# Reshaping a minibinder for an Agromyces nucleotidyl transferase domain protein

Target, a polymerase nucleotidyl transferase domain-containing protein from Agromyces: MATFTPIKIDPATDRLVGDAAHVLGRTKKDIVAAAVREFIETHQAELTAGVTATADRLASPHAESPHAGLRPLRARLNAHREELVAALEELGASNIRVFGSVARGDESSSSDIDLLVDLADDIGLFGLGTMRSTAERILDAPVDIVPASSLKADVAETVLREATPV

Starting binder, 78 residues: SRYYLKKYFTKKDQEQLEMMAEYAKVLENFDFSLLSEFQKEFLKTAFSLTVLVIEIVGDPKYDELYEMAEKILKRLNQ

Co-folded model of the target and the binder:
Amino acid sequence: MATFTPIKIDPATDRLVGDAAHVLGRTKKDIVAAAVREFIETHQAELTAGVTATADRLASPHAESPHAGLRPLRARLNAHREELVAALEELGASNIRVFGSVARGDESSSSDIDLLVDLADDIGLFGLGTMRSTAERILDAPVDIVPASSLKADVAETVLREATPV
Amino acid sequence: SRYYLKKYFTKKDQEQLEMMAEYAKVLENFDFSLLSEFQKEFLKTAFSLTVLVIEIVGDPKYDELYEMAEKILKRLNQ
Repeated sequence: MATFTPIKIDPATDRLVGDAAHVLGRTKKDIVAAAVREFIETHQAELTAGVTATADRLASPHAESPHAGLRPLRARLNAHREELVAALEELGASNIRVFGSVARGDESSSSDIDLLVDLADDIGLFGLGTMRSTAERILDAPVDIVPASSLKADVAETVLREATPV
Repeated sequence: SRYYLKKYFTKKDQEQLEMMAEYAKVLENFDFSLLSEFQKEFLKTAFSLTVLVIEIVGDPKYDELYEMAEKILKRLNQ
């Protein structure tokens, strides 16, 4: 009995896959698998540049603050400040500041670390998401990345006033 | 919400969502055991970012991609 794995693709693509399978003496499954892996590898650099830089930085030793017990998120930010700033600048951020409960000194165990950034002109939502992901990995805590130009009027004065350099 | 994040939705972001939609269609019936652990982690990162971007944009035109991405993430985490 022949084993068949149906593929729901357009007729032109199905012919291409079938022709490749025939010429190479392989199954359609094998051709599709190879194509998917190659497609992933081709676009990998576009989506993982920050991940590679973060992994390299995680190998660096870090000093712990003796006051970590009183303000654990502020202490964690201080301990990783240089690594965090370097990673976010590489991703297109600048003027990196902390605001919110961590900046005010009223953080709780459920608080996020709120970071305020300026963005290079070409940074979009995928870039912002990469920054958040990178910062959360470095800080081992929930992080919110907020562009300064994204602040709505009703919060802008408060956020800008309380924000301090990381 | 307190932030105007939707204004950072660029044409390049739209092109990336279209690319992620193509990934999602190919992966719908793909056998994930054929992927390396590194490829699985890359796809987790890529689809997690896709979900985040769609949530920020909030446009119903991306509802299908959002649901496909969620299903793929569940399979990747099995």

The site spans a helical stretch of the target from about K29 to V51, a greasy patch around L125 and F126, and a strand and turn from V146 to K152. The binder meets it with an N-terminal tail, two helices and the loop connecting them.

All structures and outcomes here are model predictions, untested by experiment. Each mutant is made from, and compared with, the best design so far. Its swaps come in pairs, so neither can be credited alone.

## 1. Q16R and L52W

What do arginine in helix 1 and tryptophan in helix 2 do?

Result: The mutant ranks higher, and both swaps are carried forward. Q16 lay against target L47 and F126. R16 keeps F126 and adds a salt bridge to target E38 and a hydrogen bond to T42. Where L52 only grazed target G129 and R132, W52 rests against both and reaches L128. Glycine has no side chain, which may leave room for the broad ring.

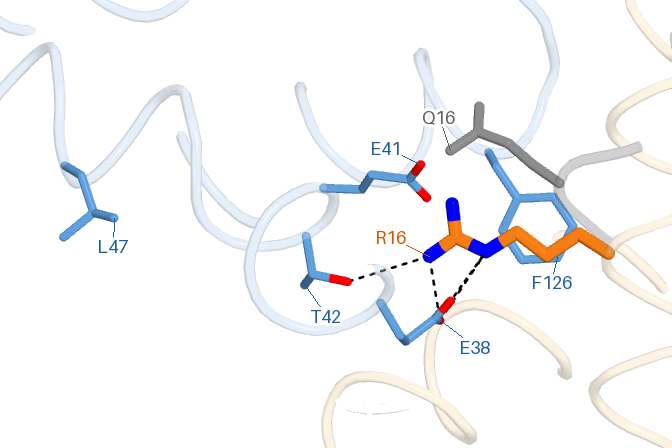
Q16R beside target E38, T42, L47 and F126, with the old side chain gray, the new one orange and target residues blue. The close-ups each come from a single predicted structure, whose polar contacts are dashed; the text goes by what most predictions agree on, which may be fewer bonds.

## 2. K7T and Y8N

How does the tail respond to two smaller, polar residues?

Result: Computed binding goes down, and the mutant is dropped. Y8 nestled among target L119, L125, L128, P147 and S150 and hydrogen-bonded to S149. N8 keeps only a backbone bond to L125. T7 loses lysine's bond to the target S149 backbone, and the binder shifts. Asparagine is probably too small and polar for this greasy pocket.

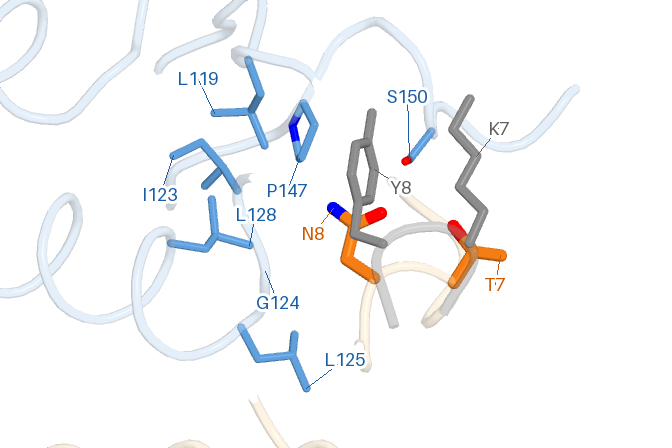
Y8N and K7T near target L119, L125, L128, P147 and S150.

## 3. Q39E and A46R

What comes of adding opposite charges to helix 2?

Result: The pair is predicted to be neutral and is not kept. E39 hydrogen-bonds to target T13, as Q39 does in the current model. R46 forms a salt bridge with target E38, which alanine only brushed. An exposed ion pair may gain little over contact with water.

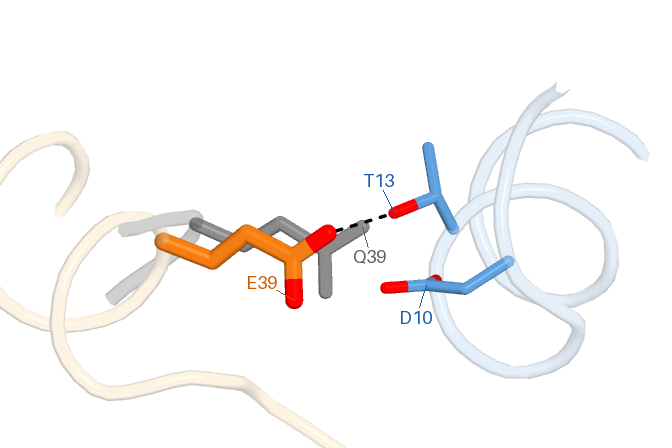
Q39E with target D10 and T13.

## 4. S1Q and F38L

What if the first residue grows and a helix 2 ring becomes leucine?

Result: The ranking holds level, so neither swap stays. Position 1 bonds to target K152 through its backbone, which glutamine does as well as serine. L38 loses phenylalanine's contact with target F39, suggesting that this contact contributes little.

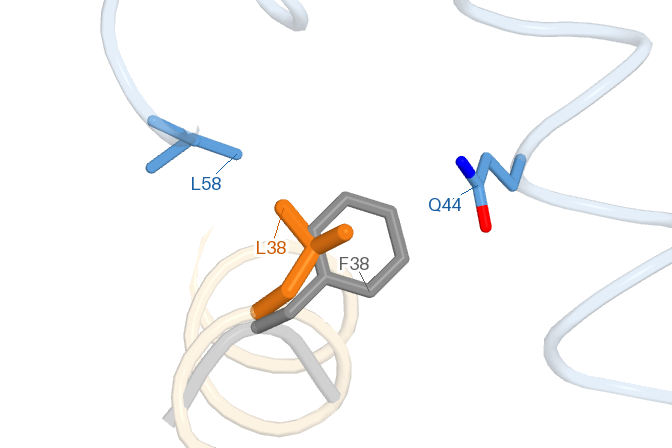
F38L with target Q44 and L58, the old binder overlaid on the new pose.

## 5. E22D and V26T

How does helix 1 take a shorter acid and an added hydroxyl?

Result: Computed binding is about the same, and the design stays as it was. D22 loses glutamate's salt bridge to target R26 and its contact with L24. T26 touches target L24, whereas valine touched A20 and V23. The binder also moves, so these contacts may be easily rearranged.

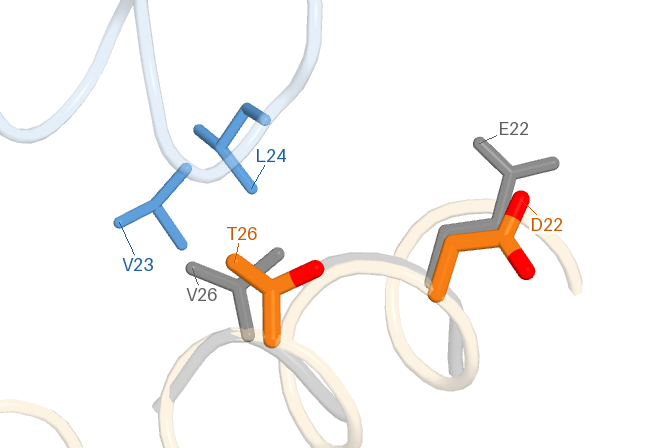
V26T and E22D with target V23 and L24, the old binder overlaid on the new pose.

## 6. Q14E and L49I

What follows from an acid in helix 1 and a leucine isomer in helix 2?

Result: The modelled interface improves, and both swaps join the best design so far. L49 touched target F126 and G129, and I49 also reaches T130 and S133. Branching nearer the backbone may fit this helix face more closely. Position 14 has no lasting target contact before or after, though an indirect effect is possible. The binder's connecting loop also picks up target K29, V32 and A33.

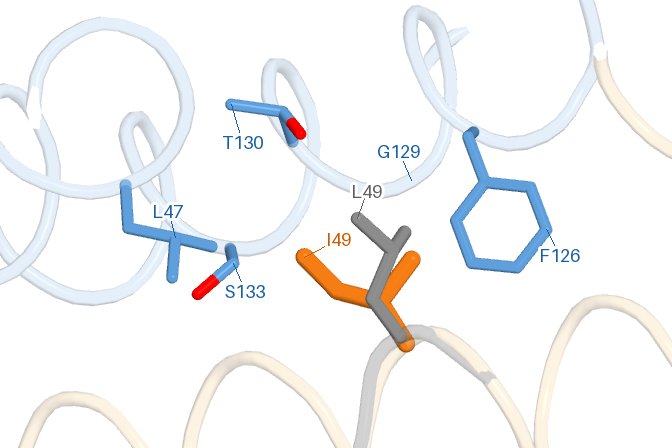
L49I with target L47, F126, G129, T130 and S133, the old binder overlaid on the new pose.

## 7. R16Y and W52E

What happens with a ring at position 16 and an acid at 52?

Result: The mutant ranks far lower and is discarded. R16, by now paired with target E46, gives way to a tyrosine that touches H43 and F126 but forms no salt bridge. E52 pairs with target R132 but loses tryptophan's contacts with L125, L128 and G129. The tail loses contacts too. The new ion pair apparently cannot make up for these losses.

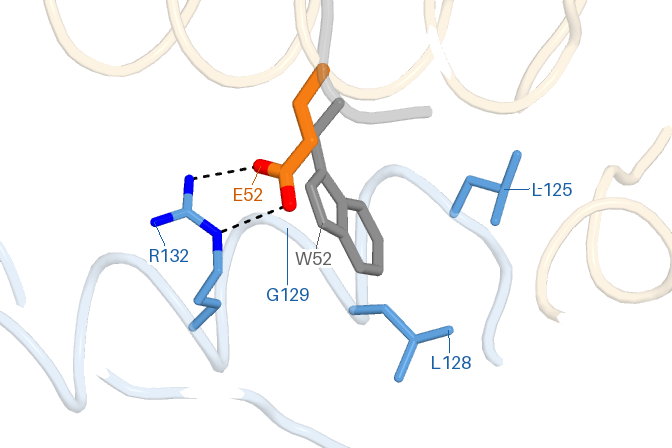
W52E with target L125, L128, G129 and R132.

## 8. Y8F and F30V

What if the tail loses a hydroxyl and the connecting loop loses a ring?

Result: The predicted effect is neutral, and the swaps are left behind. F8 fills the same pocket as tyrosine and keeps the backbone bond to target L125, without the hydrogen bonds to S149 and S150. Those bonds seem less important than the packing. V30 lets go of target V32 and A33, and the pose shifts.

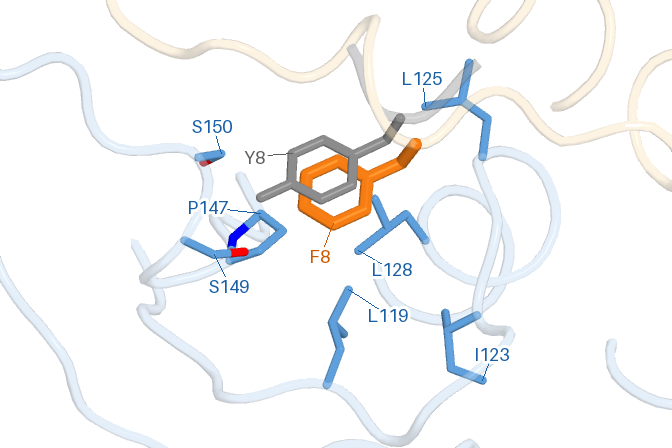
Y8F among target L119, L125, L128, P147, S149 and S150.

## 9. Y4Q and L17W

How do glutamine in the tail and tryptophan in helix 1 fare?

Result: By the model, this mutant is much less likely to bind, and it is set aside. Q4 keeps tyrosine's backbone bond to target S150 and its contact with K152, but no longer lies against S150. L17 sat against target F126, which the larger W17 hardly reaches. Tryptophan may be too bulky to settle there, although the lost tyrosine ring could matter as well.

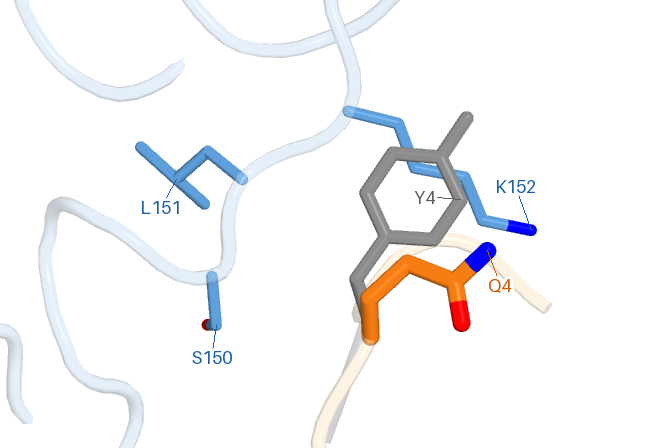
Y4Q with target S150, L151 and K152.

## 10. R2M and E41H

What does replacing charged residues in the tail and helix 2 do?

Result: The mutant ranks about level and is not adopted. Unlike the loosely placed R2, M2 settles against target F99 and V155 and makes a backbone bond to K152. Binder Y4 meanwhile loses its packing against target S150, perhaps offsetting this. H41, like the glutamate before it, only skims the target near R137.

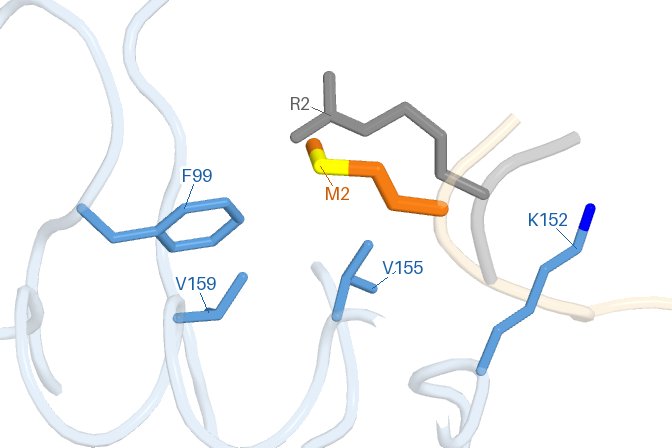
R2M with target F99, K152, V155 and V159.

## 11. M20Y and L34T

What about tyrosine in helix 1 and threonine in the connecting loop?

Result: Computed binding hardly changes, so both swaps are dropped. M20 had no stable target contact, while Y20 meets the rings of target F39 and F126. T34 gives up leucine's contact with target K29 and just brushes R37. The changes may cancel, or both may be minor.

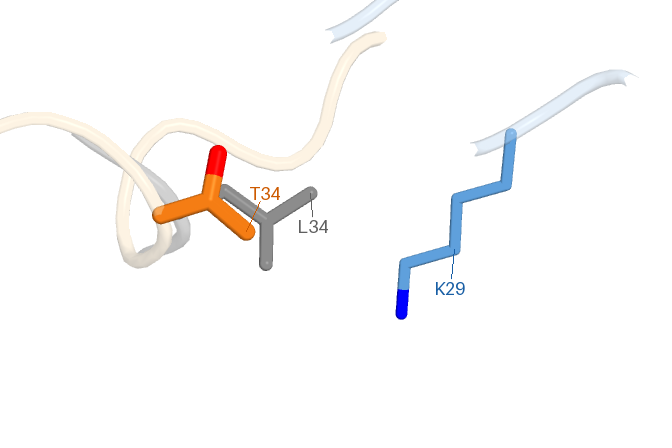
L34T with target K29.

## 12. Y23V and V53Y

What if the two helices trade a tyrosine and a valine?

Result: The mutant ranks much lower and is rejected. The model cannot place it reliably, so there are no new contacts to interpret. Previously, Y23 leaned on target F39, and V53 on L125 and F126. Tyrosine may crowd that patch, or valine may leave a gap at 23, but either explanation is tentative.

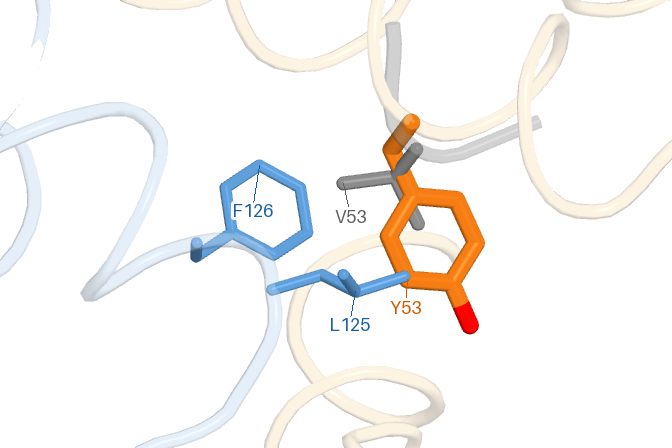
V53Y with target L125 and F126.

## 13. F38Y and T45E

How does helix 2 respond to an extra hydroxyl and an acid?

Result: Predicted binding stays about level, and the mutant is not kept. Y38 touches target T52 in place of V51. T45 hydrogen-bonded to target R137, while E45 forms a salt bridge with it and a hydrogen bond to S133. Once more, a new ion pair comes with no clear gain.

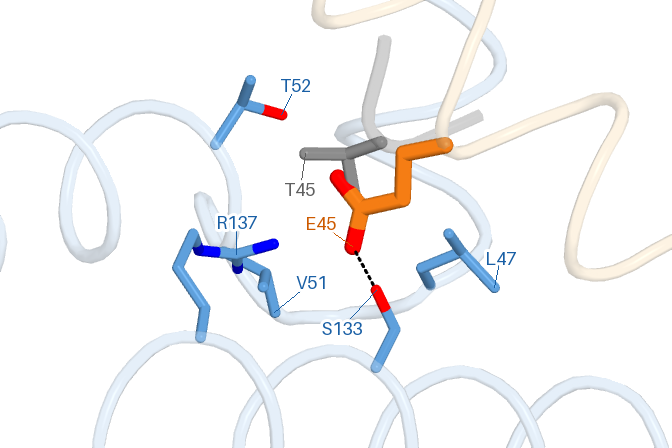
T45E with target L47, V51, T52, S133 and R137.

## 14. D13S and F30K

What do serine in helix 1 and lysine in the connecting loop do?

Result: The modelled interface deteriorates sharply, and the swaps are discarded. D13 accepted hydrogen bonds from the backbone of target L125 and F126, at the start of a helix, where a negative charge is well suited. The shorter, neutral S13 makes only glancing contact. K30 loses target V32 and A33, and the pose shifts. V30 lost those contacts in mutant 8 without apparent cost, so D13S is the likelier cause, though lysine may do its own harm.

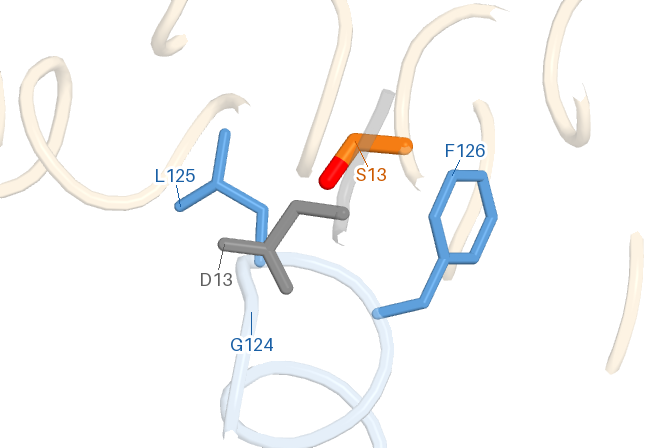
D13S with target G124, L125 and F126.

## 15. Q39K and A46E

What if helix 2 gains a positive charge at 39 and a negative one at 46?

Result: The ranking is essentially unchanged, and neither swap is retained. Q39 rested on target I40 and A46 grazed L47, but neither replacement holds a contact, and the binder shifts. Together with mutant 3, this suggests that both positions tolerate either charge.

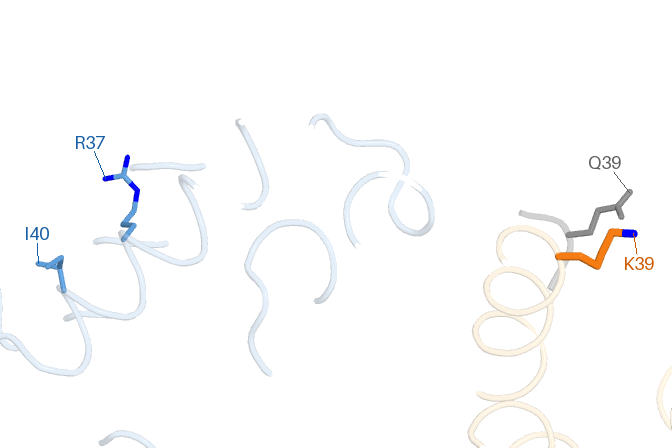
Q39K with target R37 and I40.

## 16. N29K and E41P

How do lysine in the connecting loop and proline in helix 2 fare?

Result: These swaps are predicted to be neutral and go no further. K29 leaves the target I7 and K8 that asparagine touched, and the pose changes. P41 has no regular target contact, where glutamate had only faint ones. Proline often disrupts helices, and the contacts do not explain why it is tolerated here.

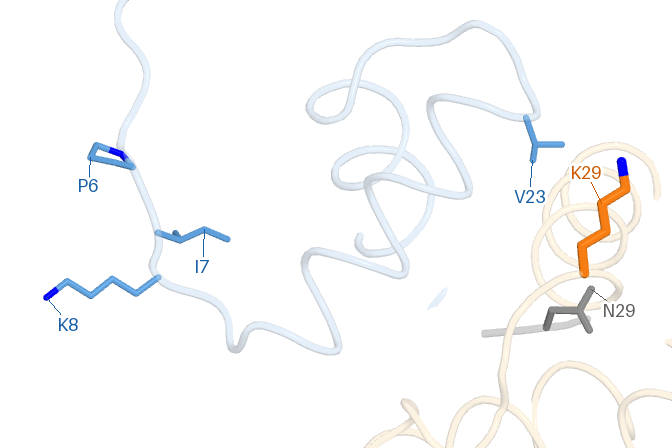
N29K with target P6, I7, K8 and V23.

## 17. Y8L and L34I

What happens with leucine in the tail and isoleucine in the connecting loop?

Result: The mutant ranks about the same and is not taken forward. L8 still touches target L119, L125 and P147, despite losing L128, S150 and tyrosine's hydrogen bonds. I34 leaves target K29 and lightly touches A33 and R37. With F8 and L8 tolerated and the N8 mutant ranking lower, position 8 appears to need hydrophobic bulk more than a ring.

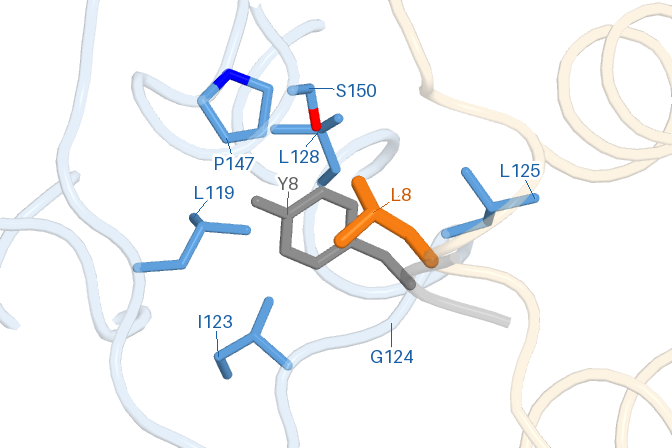
Y8L among target L119, L125, L128, P147 and S150.

## The best design

Mutant 6 is the overall best, carrying Q14E, Q16R, L49I and L52W. It ranks far above the starting binder, and the model is confident in its interface.

Final sequence: SRYYLKKYFTKKDEERLEMMAEYAKVLENFDFSLLSEFQKEFLKTAFSITVWVIEIVGDPKYDELYEMAEKILKRLNQ

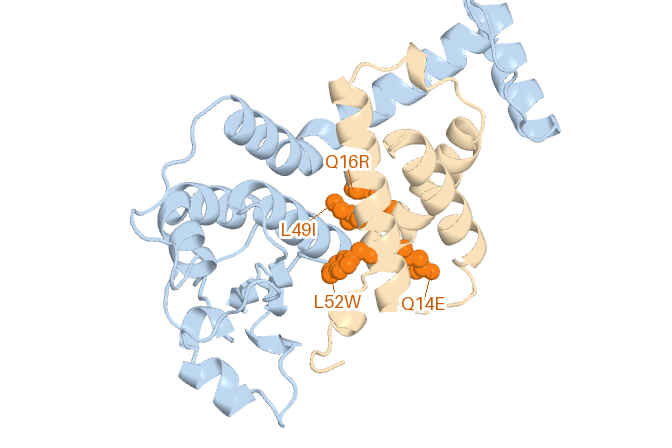
The whole final complex, with the target pale blue, the binder pale orange and side chains that differ from the start as orange spheres.

## What this target wants

The predictions favor a close fit around target L125, F126 and the helix that follows. On the binder, that means an aspartate at 13 to meet the exposed backbone, a large hydrophobic ring at 52, and compact aliphatic residues such as L17, I49 and V53. Arginine at 16 can touch target F126 while reaching a nearby glutamate. These preferences are all inferred from paired swaps.

In the tail, the model favors tyrosine, phenylalanine or leucine at 8, in the pocket lined by target L119, L125 and P147. Y4 along target S150 and Y23 against target F39 are also worth keeping, since each was replaced in a mutant that ranked far lower.

The predictions argue against a small polar residue at 8, serine at 13, an acid at 52, and large rings at 17 or 53. Binder positions 34, 38, 39, 41 and 46 appear permissive, and added salt bridges from 45 or 46 bring no evident gain in computed binding.